Target: DUF3846 domain-containing protein, from unclassified Caudoviricetes.

Target sequence: MTAQAKLLVVQPDGTAEVSTMNTDLATLKGIVGGFLEGLYAGDETFLLFNEEGKLKSLEPNHAADLVAADLVARNLGMKIAPWDVLAGPVIFCSVDEEGETRDVPGIALYAAAQLGLNLIEK

Starting binder sequence: DERFRVLNRILKELSELAPEVLILYRGDPDRDDEALARELAREAREILRRQGAEDVFSDDEIEALVRRFTRFVLDALRESRSEPPYAFRIRFR

Every structure, contact and binding effect described here was computed, not measured in a laboratory.

### Variant 1: R89E + F92W

This double mutation was much less likely to bind than the starting design, by the model, so the starting design remained the baseline. Arg89, in a binder loop, had formed salt bridges with the target's Glu37 and Asp84 and a side-chain hydrogen bond to the backbone of Asp84. Glu89 kept only Leu39 and sat near Asp84. Phe92 had lain against target Leu36, Glu37, Gly38 and Leu48; Trp92 held no steady contact. Placing a negative charge beside an acidic residue probably hurt, though the share of each mutation is unknown.

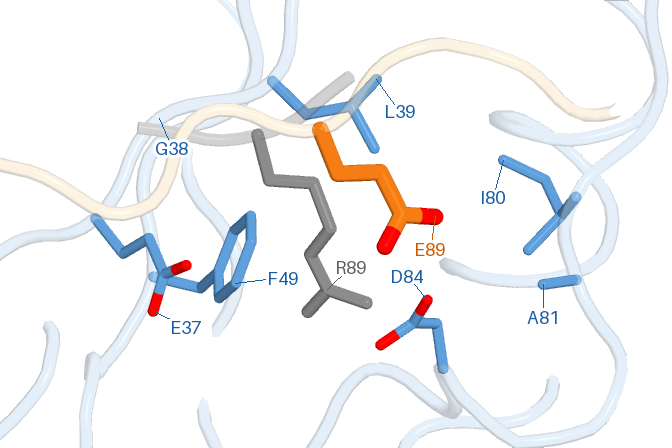
Close-up of R89E, with the old side chain in gray, the new one in orange and target residues including Glu37, Leu39 and Asp84 in blue. These views use one predicted model apiece and draw its polar contacts as dashes; a bond that most other predictions lack is treated as absent in the text.

### Variant 2: F4W + P19V

This pair was predicted to impair binding, and the baseline did not change. Phe4, on the binder's first helix, had touched target Leu25, Leu28, Leu36 and Leu48; Trp4 reached only the first two. Further along the helix, Pro19 had met Leu76 and Met78, while Val19 kept just Leu76. The binder's Glu16 also lost its hydrogen bond to target Tyr40. The bulkier Trp may have fitted the leucine pocket less well, but the two mutations were not separated.

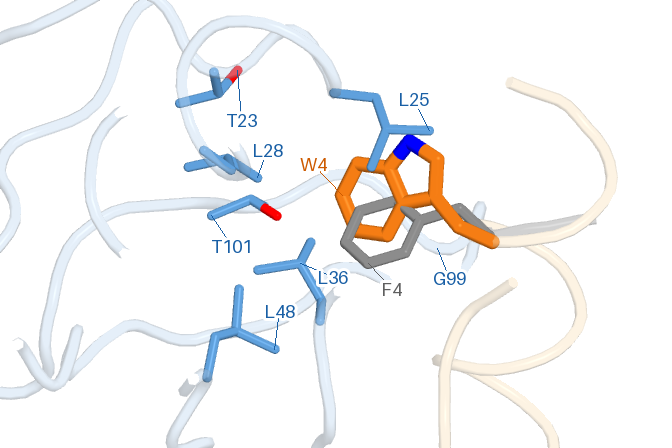
Close-up of F4W, with target residues including Leu25, Leu28, Leu36 and Leu48.

### Variant 3: N8L + P19A

This variant was more likely to bind than the baseline, by the model, and both mutations were carried forward. Asn8, on the first helix, had contacted target Val95 and Gly99 and made a side-chain hydrogen bond to the backbone of Gly99. Leu8 gave up that bond and lay against Phe46 and Val95 instead. Ala19 had only faint contact with Leu76 and Met78. A greasy side chain plausibly suits the space between Phe46 and Val95 better than a polar one, although P19A may have contributed.

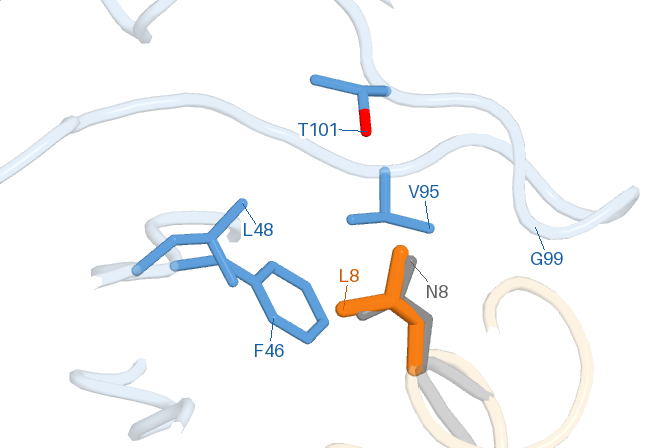
Close-up of N8L, with target residues including Phe46, Val95 and Gly99.

### Variant 4: A18P + P85V + R89K

The calculation disfavored this triple mutation, and the baseline stayed put. Lys89 kept the salt bridge with target Asp84 and still touched Glu37 and Phe49, but the side-chain hydrogen bond to the backbone of Asp84 was gone. Val85, in the same binder loop region, retained both its contact with Met78 and its backbone pairing with Lys79. On the helix, Pro18 gained Met78, whereas the binder's Ala87 lost it. One possible reason is that lysine, though positive, offers fewer hydrogen-bonding groups than arginine.

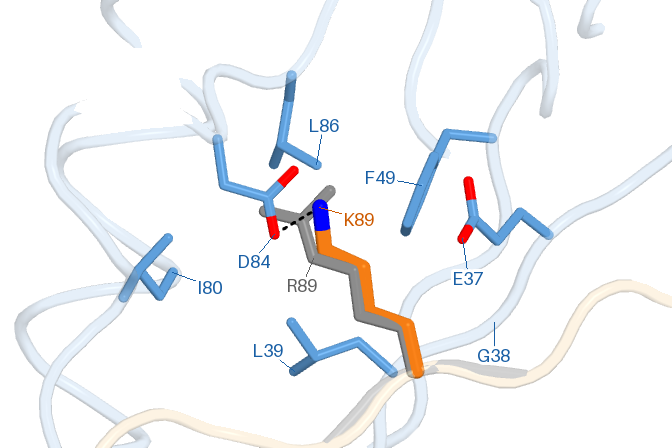
Close-up of R89K, with target residues including Glu37, Leu39, Phe49 and Asp84.

### Variant 5: F4L + S15D

Binding was predicted to be greatly impaired, so neither mutation was kept. In the baseline, Phe4 touched target Leu25, Leu28 and Leu36, and Ser15, on the same helix, rested against Tyr40. For the double mutant, the model could not settle on a reliable placement of the binder, so its new contacts cannot be read. Leucine is smaller than phenylalanine and may fill the pocket less completely, but S15D also added a negative charge, and either change could be to blame.

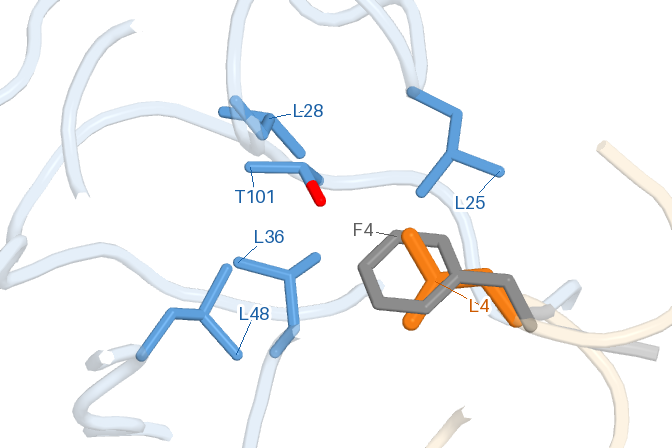
Close-up of F4L, with target residues including Leu25, Leu28 and Leu36.

### Variant 6: F88Y + I90L

Predicted binding was essentially unchanged, and the baseline was retained. Residue 88, in the binder's last loop region, had only marginal contact with target Gly38, Leu39 and Tyr40, whether it was Phe or Tyr. Residue 90 paired with Gly38 through backbone atoms on both sides, and Leu90 preserved that pairing. Because a backbone bond does not depend directly on the side chain, swapping one greasy residue for another here would be expected to matter little.

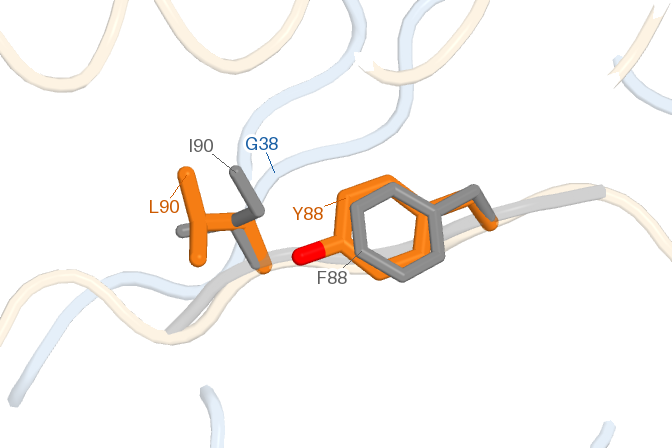
Close-up of F88Y + I90L, with target residue Gly38.

### Variant 7: A19V + A87V + I90L

This variant was favored over the baseline by the calculation, and all three mutations were carried forward. Val19 made firmer contact with target Leu76 than Ala19 had. In the loop, Val87 kept Leu39, Met78 and the backbone pairing with Lys79, and added Val72. Leu90 maintained its backbone bond to Gly38. The salt bridge between binder Arg89 and target Glu37 also returned. The larger valines probably filled greasy space that alanine had left open, although the three effects cannot be divided.

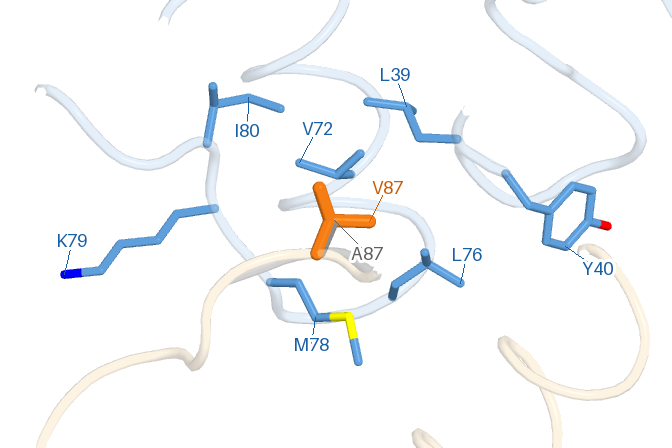
Close-up of A87V, with target residues including Leu39, Val72, Met78 and Lys79.

### Variant 8: D1N + P85F + F88S

This triple mutation was much less likely to bind, by the model, and was dropped. Pro85 had touched target Met78 and paired with Lys79 through the backbone. Phe85 lost both interactions and lay instead over Lys79, Ala81, Pro82 and Trp83. Three of those residues, Lys79, Ala81 and Pro82, were ones that the binder's Tyr86 then gave up. The bulky ring seems to have crowded out its neighbor. D1N and F88S altered little at the interface, but their effects cannot be excluded.

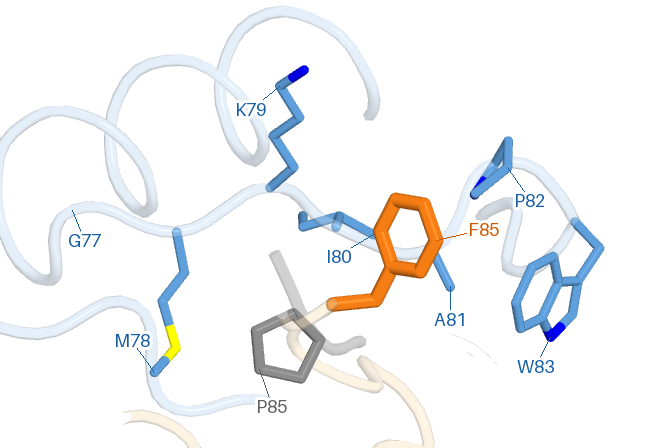
Close-up of P85F, with target residues including Met78, Lys79, Pro82 and Trp83.

### Variant 9: R5A + L8I

The model saw no meaningful difference from the baseline, which therefore stood. Arg5, on the first helix, had formed a salt bridge with target Glu100 and touched Gly99; Ala5 kept only Gly99. Ile8 held on to Phe46 and Val95 and added Gly99. Losing a salt bridge without a predicted penalty suggests that this one contributed little, or that Ile8 compensated for it.

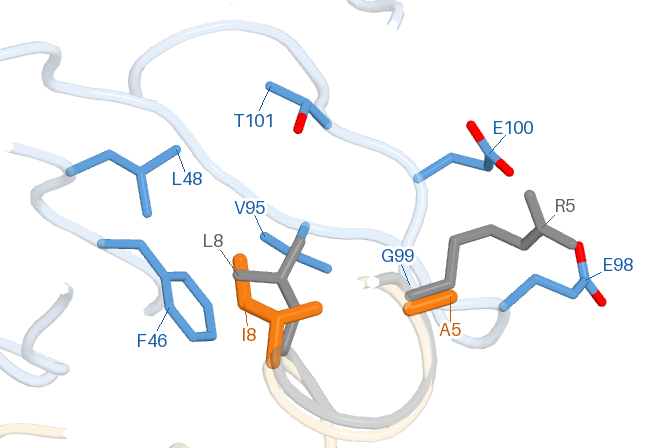
Close-up of R5A + L8I, with target residues including Phe46, Val95, Gly99 and Glu100.

### Variant 10: R5Y + R9T

This pair was predicted to impair binding, and both arginines were kept. Tyr5 still touched target Gly99 and Glu100 and gained Leu25, but the salt bridge with Glu100 was lost. One helical turn along, Arg9 had made a side-chain hydrogen bond to the backbone of Glu98; the shorter Thr9 lost it and had only slight contact with the surrounding residues. Removing two positive charges beside an acidic stretch may have been costly, though the blame cannot be assigned to either position.

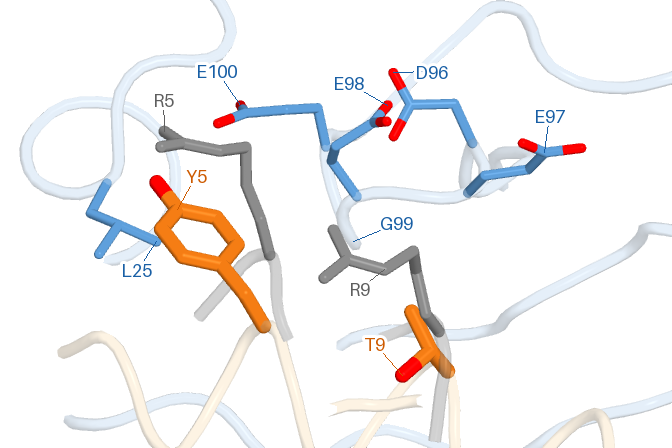
Close-up of R5Y + R9T, with target residues including Leu25, Glu98, Gly99 and Glu100.

### Variant 11: P84S + R93Q

The calculation disfavored this variant, leaving the baseline as it was. Ser84, in the loop, kept target Met78 and added Lys79. Near the end of the binder, Gln93 stayed close to Glu51, gained a hydrogen bond to it and reached Phe35. Elsewhere, binder Arg89 lost its contact with Leu39. Since the mutated positions gained contacts overall, the contacts do not explain the result; the loss of Arg93's positive charge near Glu51 is one possibility.

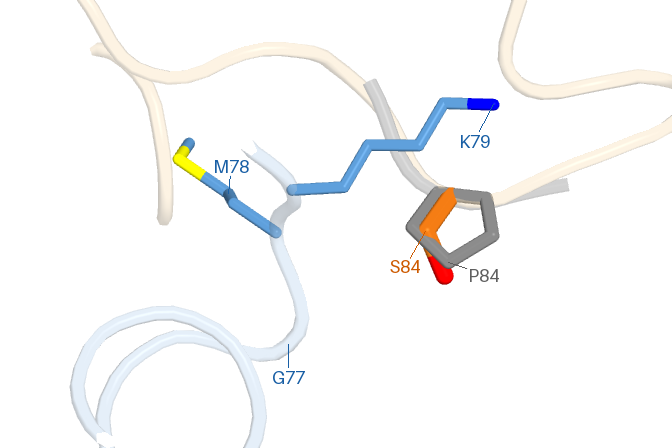
Close-up of P84S, with target residues Gly77, Met78 and Lys79.

### Variant 12: F88L + L90A

Binding was predicted to be greatly impaired, and neither mutation was adopted. Leu88, like Phe88, made only marginal contact with the target, and Ala90 kept the backbone pairing with Gly38. The binder's Leu11 lost Gly38, and its Tyr86 lost Ile80. These small shifts hardly account for so large a drop. The greasy bulk removed at both positions may matter within the binder itself, but the target contacts cannot show this.

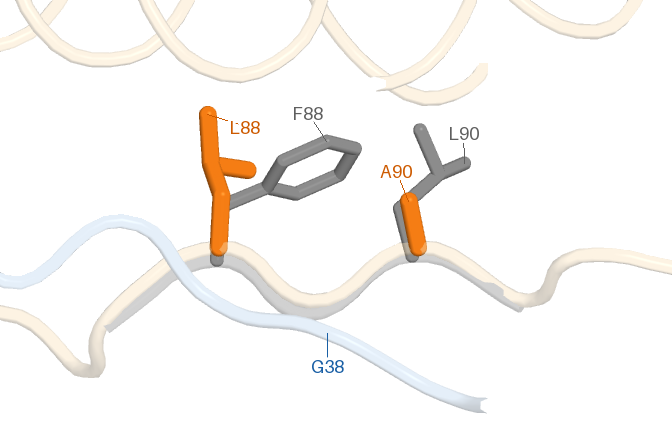
Close-up of F88L + L90A, with target residue Gly38.

### Variant 13: R89E + F92Y

This variant was much less likely to bind, by the model, and the baseline held. Glu89 still lay near target Glu37 and Leu39, but both salt bridges and the hydrogen bond to the backbone of Asp84 were gone. Tyr92 kept its backbone pairing with Leu36, while its side chain moved away from Leu36, Glu37, Gly38 and Leu48 to Leu25 and Lys29. As with the earlier R89E variant, repulsion from Glu37 and Asp84 is a likely contributor, though residue 92 changed both times.

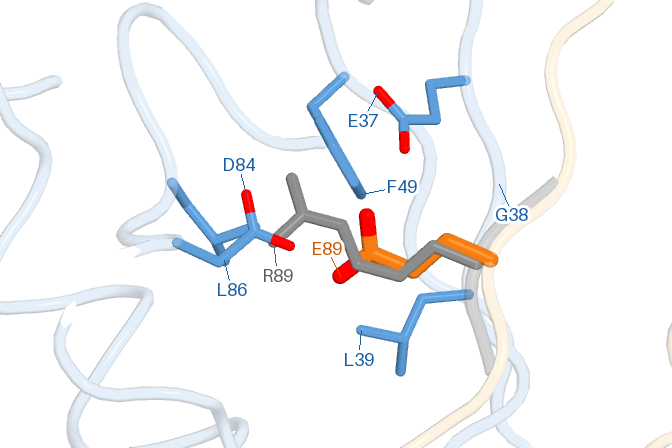
Close-up of R89E, with target residues including Glu37, Leu39, Phe49 and Asp84.

### Variant 14: R9Y + Y86M

Predicted binding was about level with the baseline, which was kept. Tyr9 lost Arg9's hydrogen bond to the backbone of target Glu98 and shifted to Asp96 and Glu97. In the loop, Met86 held Lys79, Ala81 and Trp83 but let go of Ile80 and Pro82. A flexible, greasy methionine may replace much of what the tyrosine ring provided, although opposing effects at the two positions could also have cancelled out.

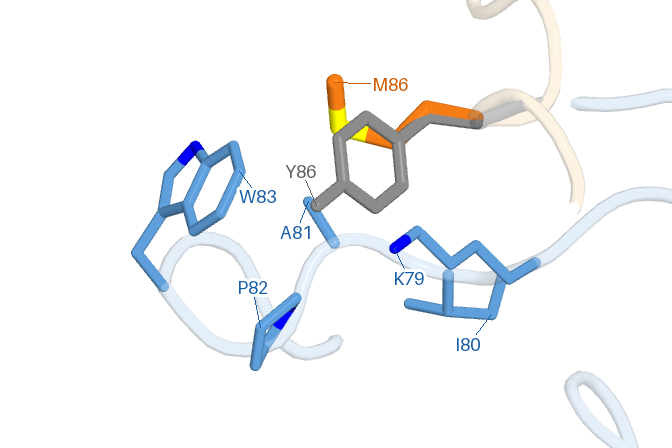
Close-up of Y86M, with target residues including Lys79, Ala81, Pro82 and Trp83.

### Variant 15: Y86Q + R89N

The calculation strongly disfavored this pair, so it went no further. Gln86 retained only target Ala81 out of the five residues that Tyr86 had touched. Asn89 made a hydrogen bond to Glu37 and still met Leu39, but lost Phe49 and both salt bridges. Asparagine is short and uncharged, so it probably could not replace arginine between two acidic residues; the polar Gln86 may have added to the damage.

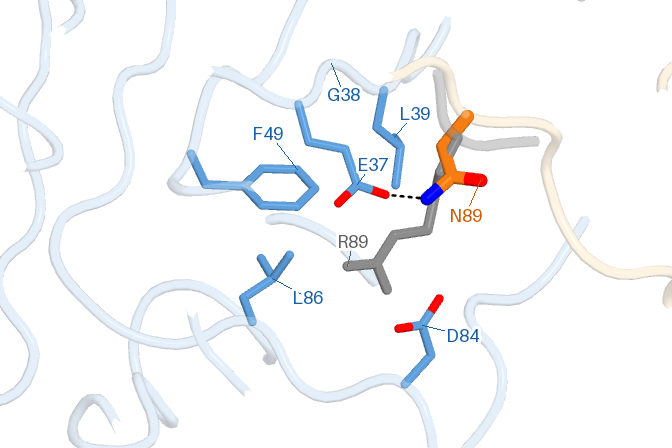
Close-up of R89N, with target residues including Glu37, Leu39, Phe49 and Asp84.

### Variant 16: F4M + R89Q

Binding was predicted to fall sharply, and the baseline was unchanged. Met4 touched the same three target leucines as Phe4: Leu25, Leu28 and Leu36. Gln89 stayed near Glu37 and Leu39 but lost Phe49, both salt bridges and the hydrogen bond to the backbone of Asp84. Binder Phe92 also lost Glu37 and Gly38. The missing charge at position 89 is the more visible defect, though F4M cannot be cleared.

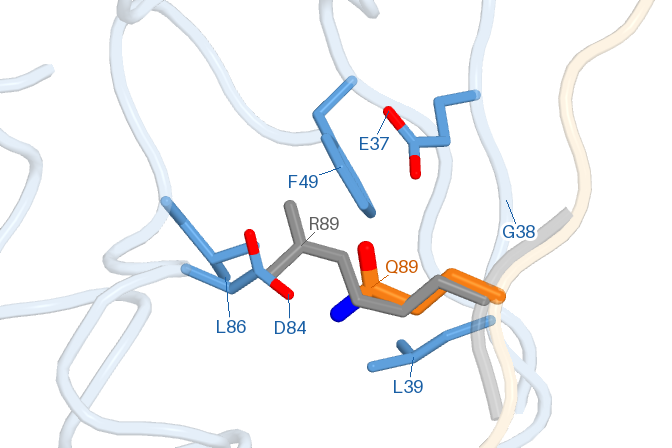
Close-up of R89Q, with target residues including Glu37, Leu39, Phe49 and Asp84.

### Variant 17: L11F + R89Q + R93A

This triple mutation was much less likely to bind, by the model, and none of it was retained. Phe11, on the helix, kept target Gly38, Leu39 and Phe46 and added Tyr40, while binder Lys12 lost Tyr40 and Leu8 lost Phe46. Gln89 formed a hydrogen bond to Glu37 but no salt bridge. Ala93 gave up Arg93's contact with Glu51. Losing two positive charges opposite acidic residues is a reasonable explanation, with L11F an unresolved factor.

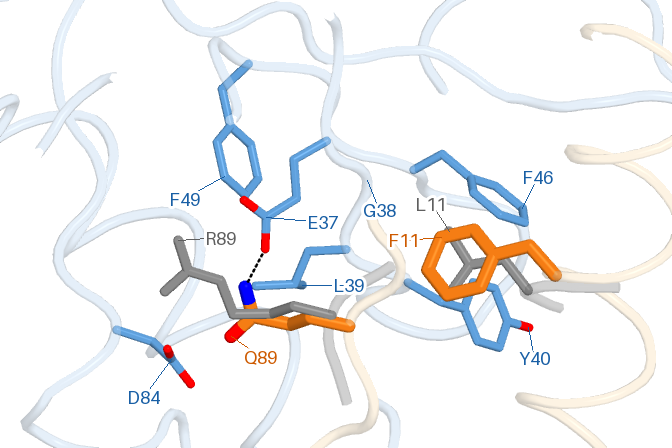
Close-up of L11F + R89Q, with target residues including Glu37, Leu39, Tyr40, Phe46 and Asp84.

### Variant 18: S15T + Y86L

This pair was predicted to improve binding, and both mutations entered the baseline. Thr15 stayed against target Tyr40, and its helix neighbor Glu16 regained contact with the same residue. Leu86 kept Lys79, Ala81 and Trp83 while losing Ile80 and Pro82. Val19 added Met78, but Arg89 lost its hydrogen bond to the backbone of Asp84. Leucine's compact, greasy side chain may suit this patch, though S15T could account for some or all of the gain.

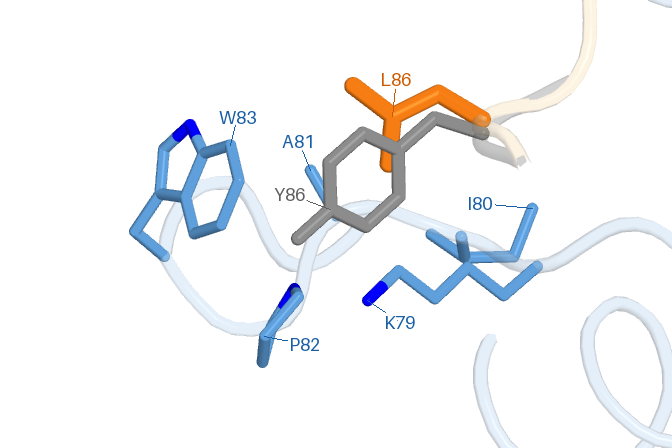
Close-up of Y86L, with target residues including Lys79, Ile80, Ala81 and Trp83.

### Variant 19: R5Y + L22R

The calculation disfavored this variant, and the baseline remained in place. Tyr5 still touched target Gly99 and Glu100 but lost the salt bridge with Glu100. Arg22, near the far end of the helix, gained a side-chain hydrogen bond to the backbone of Gly77, where Leu22 had only brushed Met78. That new bond did not bring a predicted gain. Tyrosine at position 5 may simply fit poorly, since alanine there had appeared in a neutral variant.

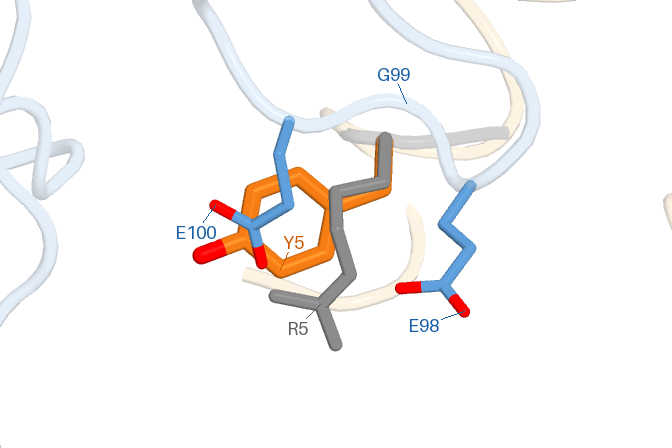
Close-up of R5Y, with target residues Glu98, Gly99 and Glu100.

### The final design

The best design was variant 18, which carried N8L + S15T + P19V + Y86L + A87V + I90L relative to the start. By the model, it was much more likely to bind than the starting design.

Final binder sequence: DERFRVLLRILKELTELAVEVLILYRGDPDRDDEALARELAREAREILRRQGAEDVFSDDEIEALVRRFTRFVLDALRESRSEPPLVFRLRFR

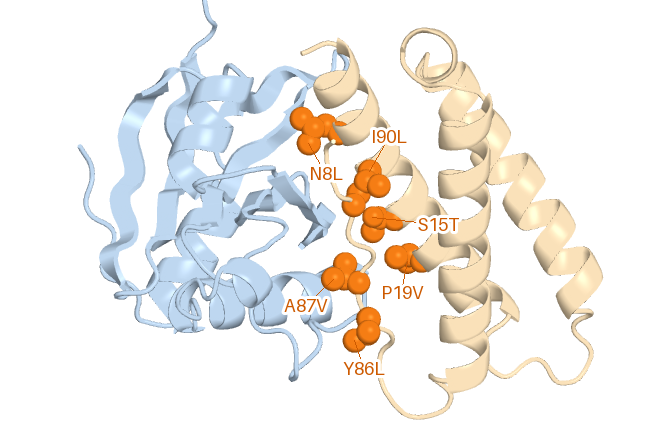
The whole final complex, with the target in pale blue, the binder in pale orange and the side chains that differ from the start shown as orange spheres.

### What this target wants from a binder

The predictions favor a greasy helix face beside a positively charged loop. At position 4, phenylalanine facing target Leu25, Leu28 and Leu36 was never bettered: Trp, Leu and Met all appeared in weaker variants, always with other mutations. Position 8 appears to suit a branched greasy residue near Phe46 and Val95. Valines at 19 and 87 came with a predicted gain, next to Leu76 and Met78.

Arginine at position 89 has the most consistent support. It faces Glu37 and Asp84, and every variant with Lys, Glu, Asn or Gln there was predicted to be weaker, though never tested alone. Arg93, near Glu51, also seems worth keeping. At position 5 the charge looks less critical, but tyrosine is best avoided.

Position 86 tolerated Met or Leu against Lys79, Ala81 and Trp83, while Gln came with a large predicted loss. Pro85 and Phe92 are safest left alone. Phe88 scarcely meets the target, yet only Tyr appeared there without a predicted loss. Above all, the predictions advise against negative charge near the target's acidic residues, and against bulky rings where the loop already fits closely.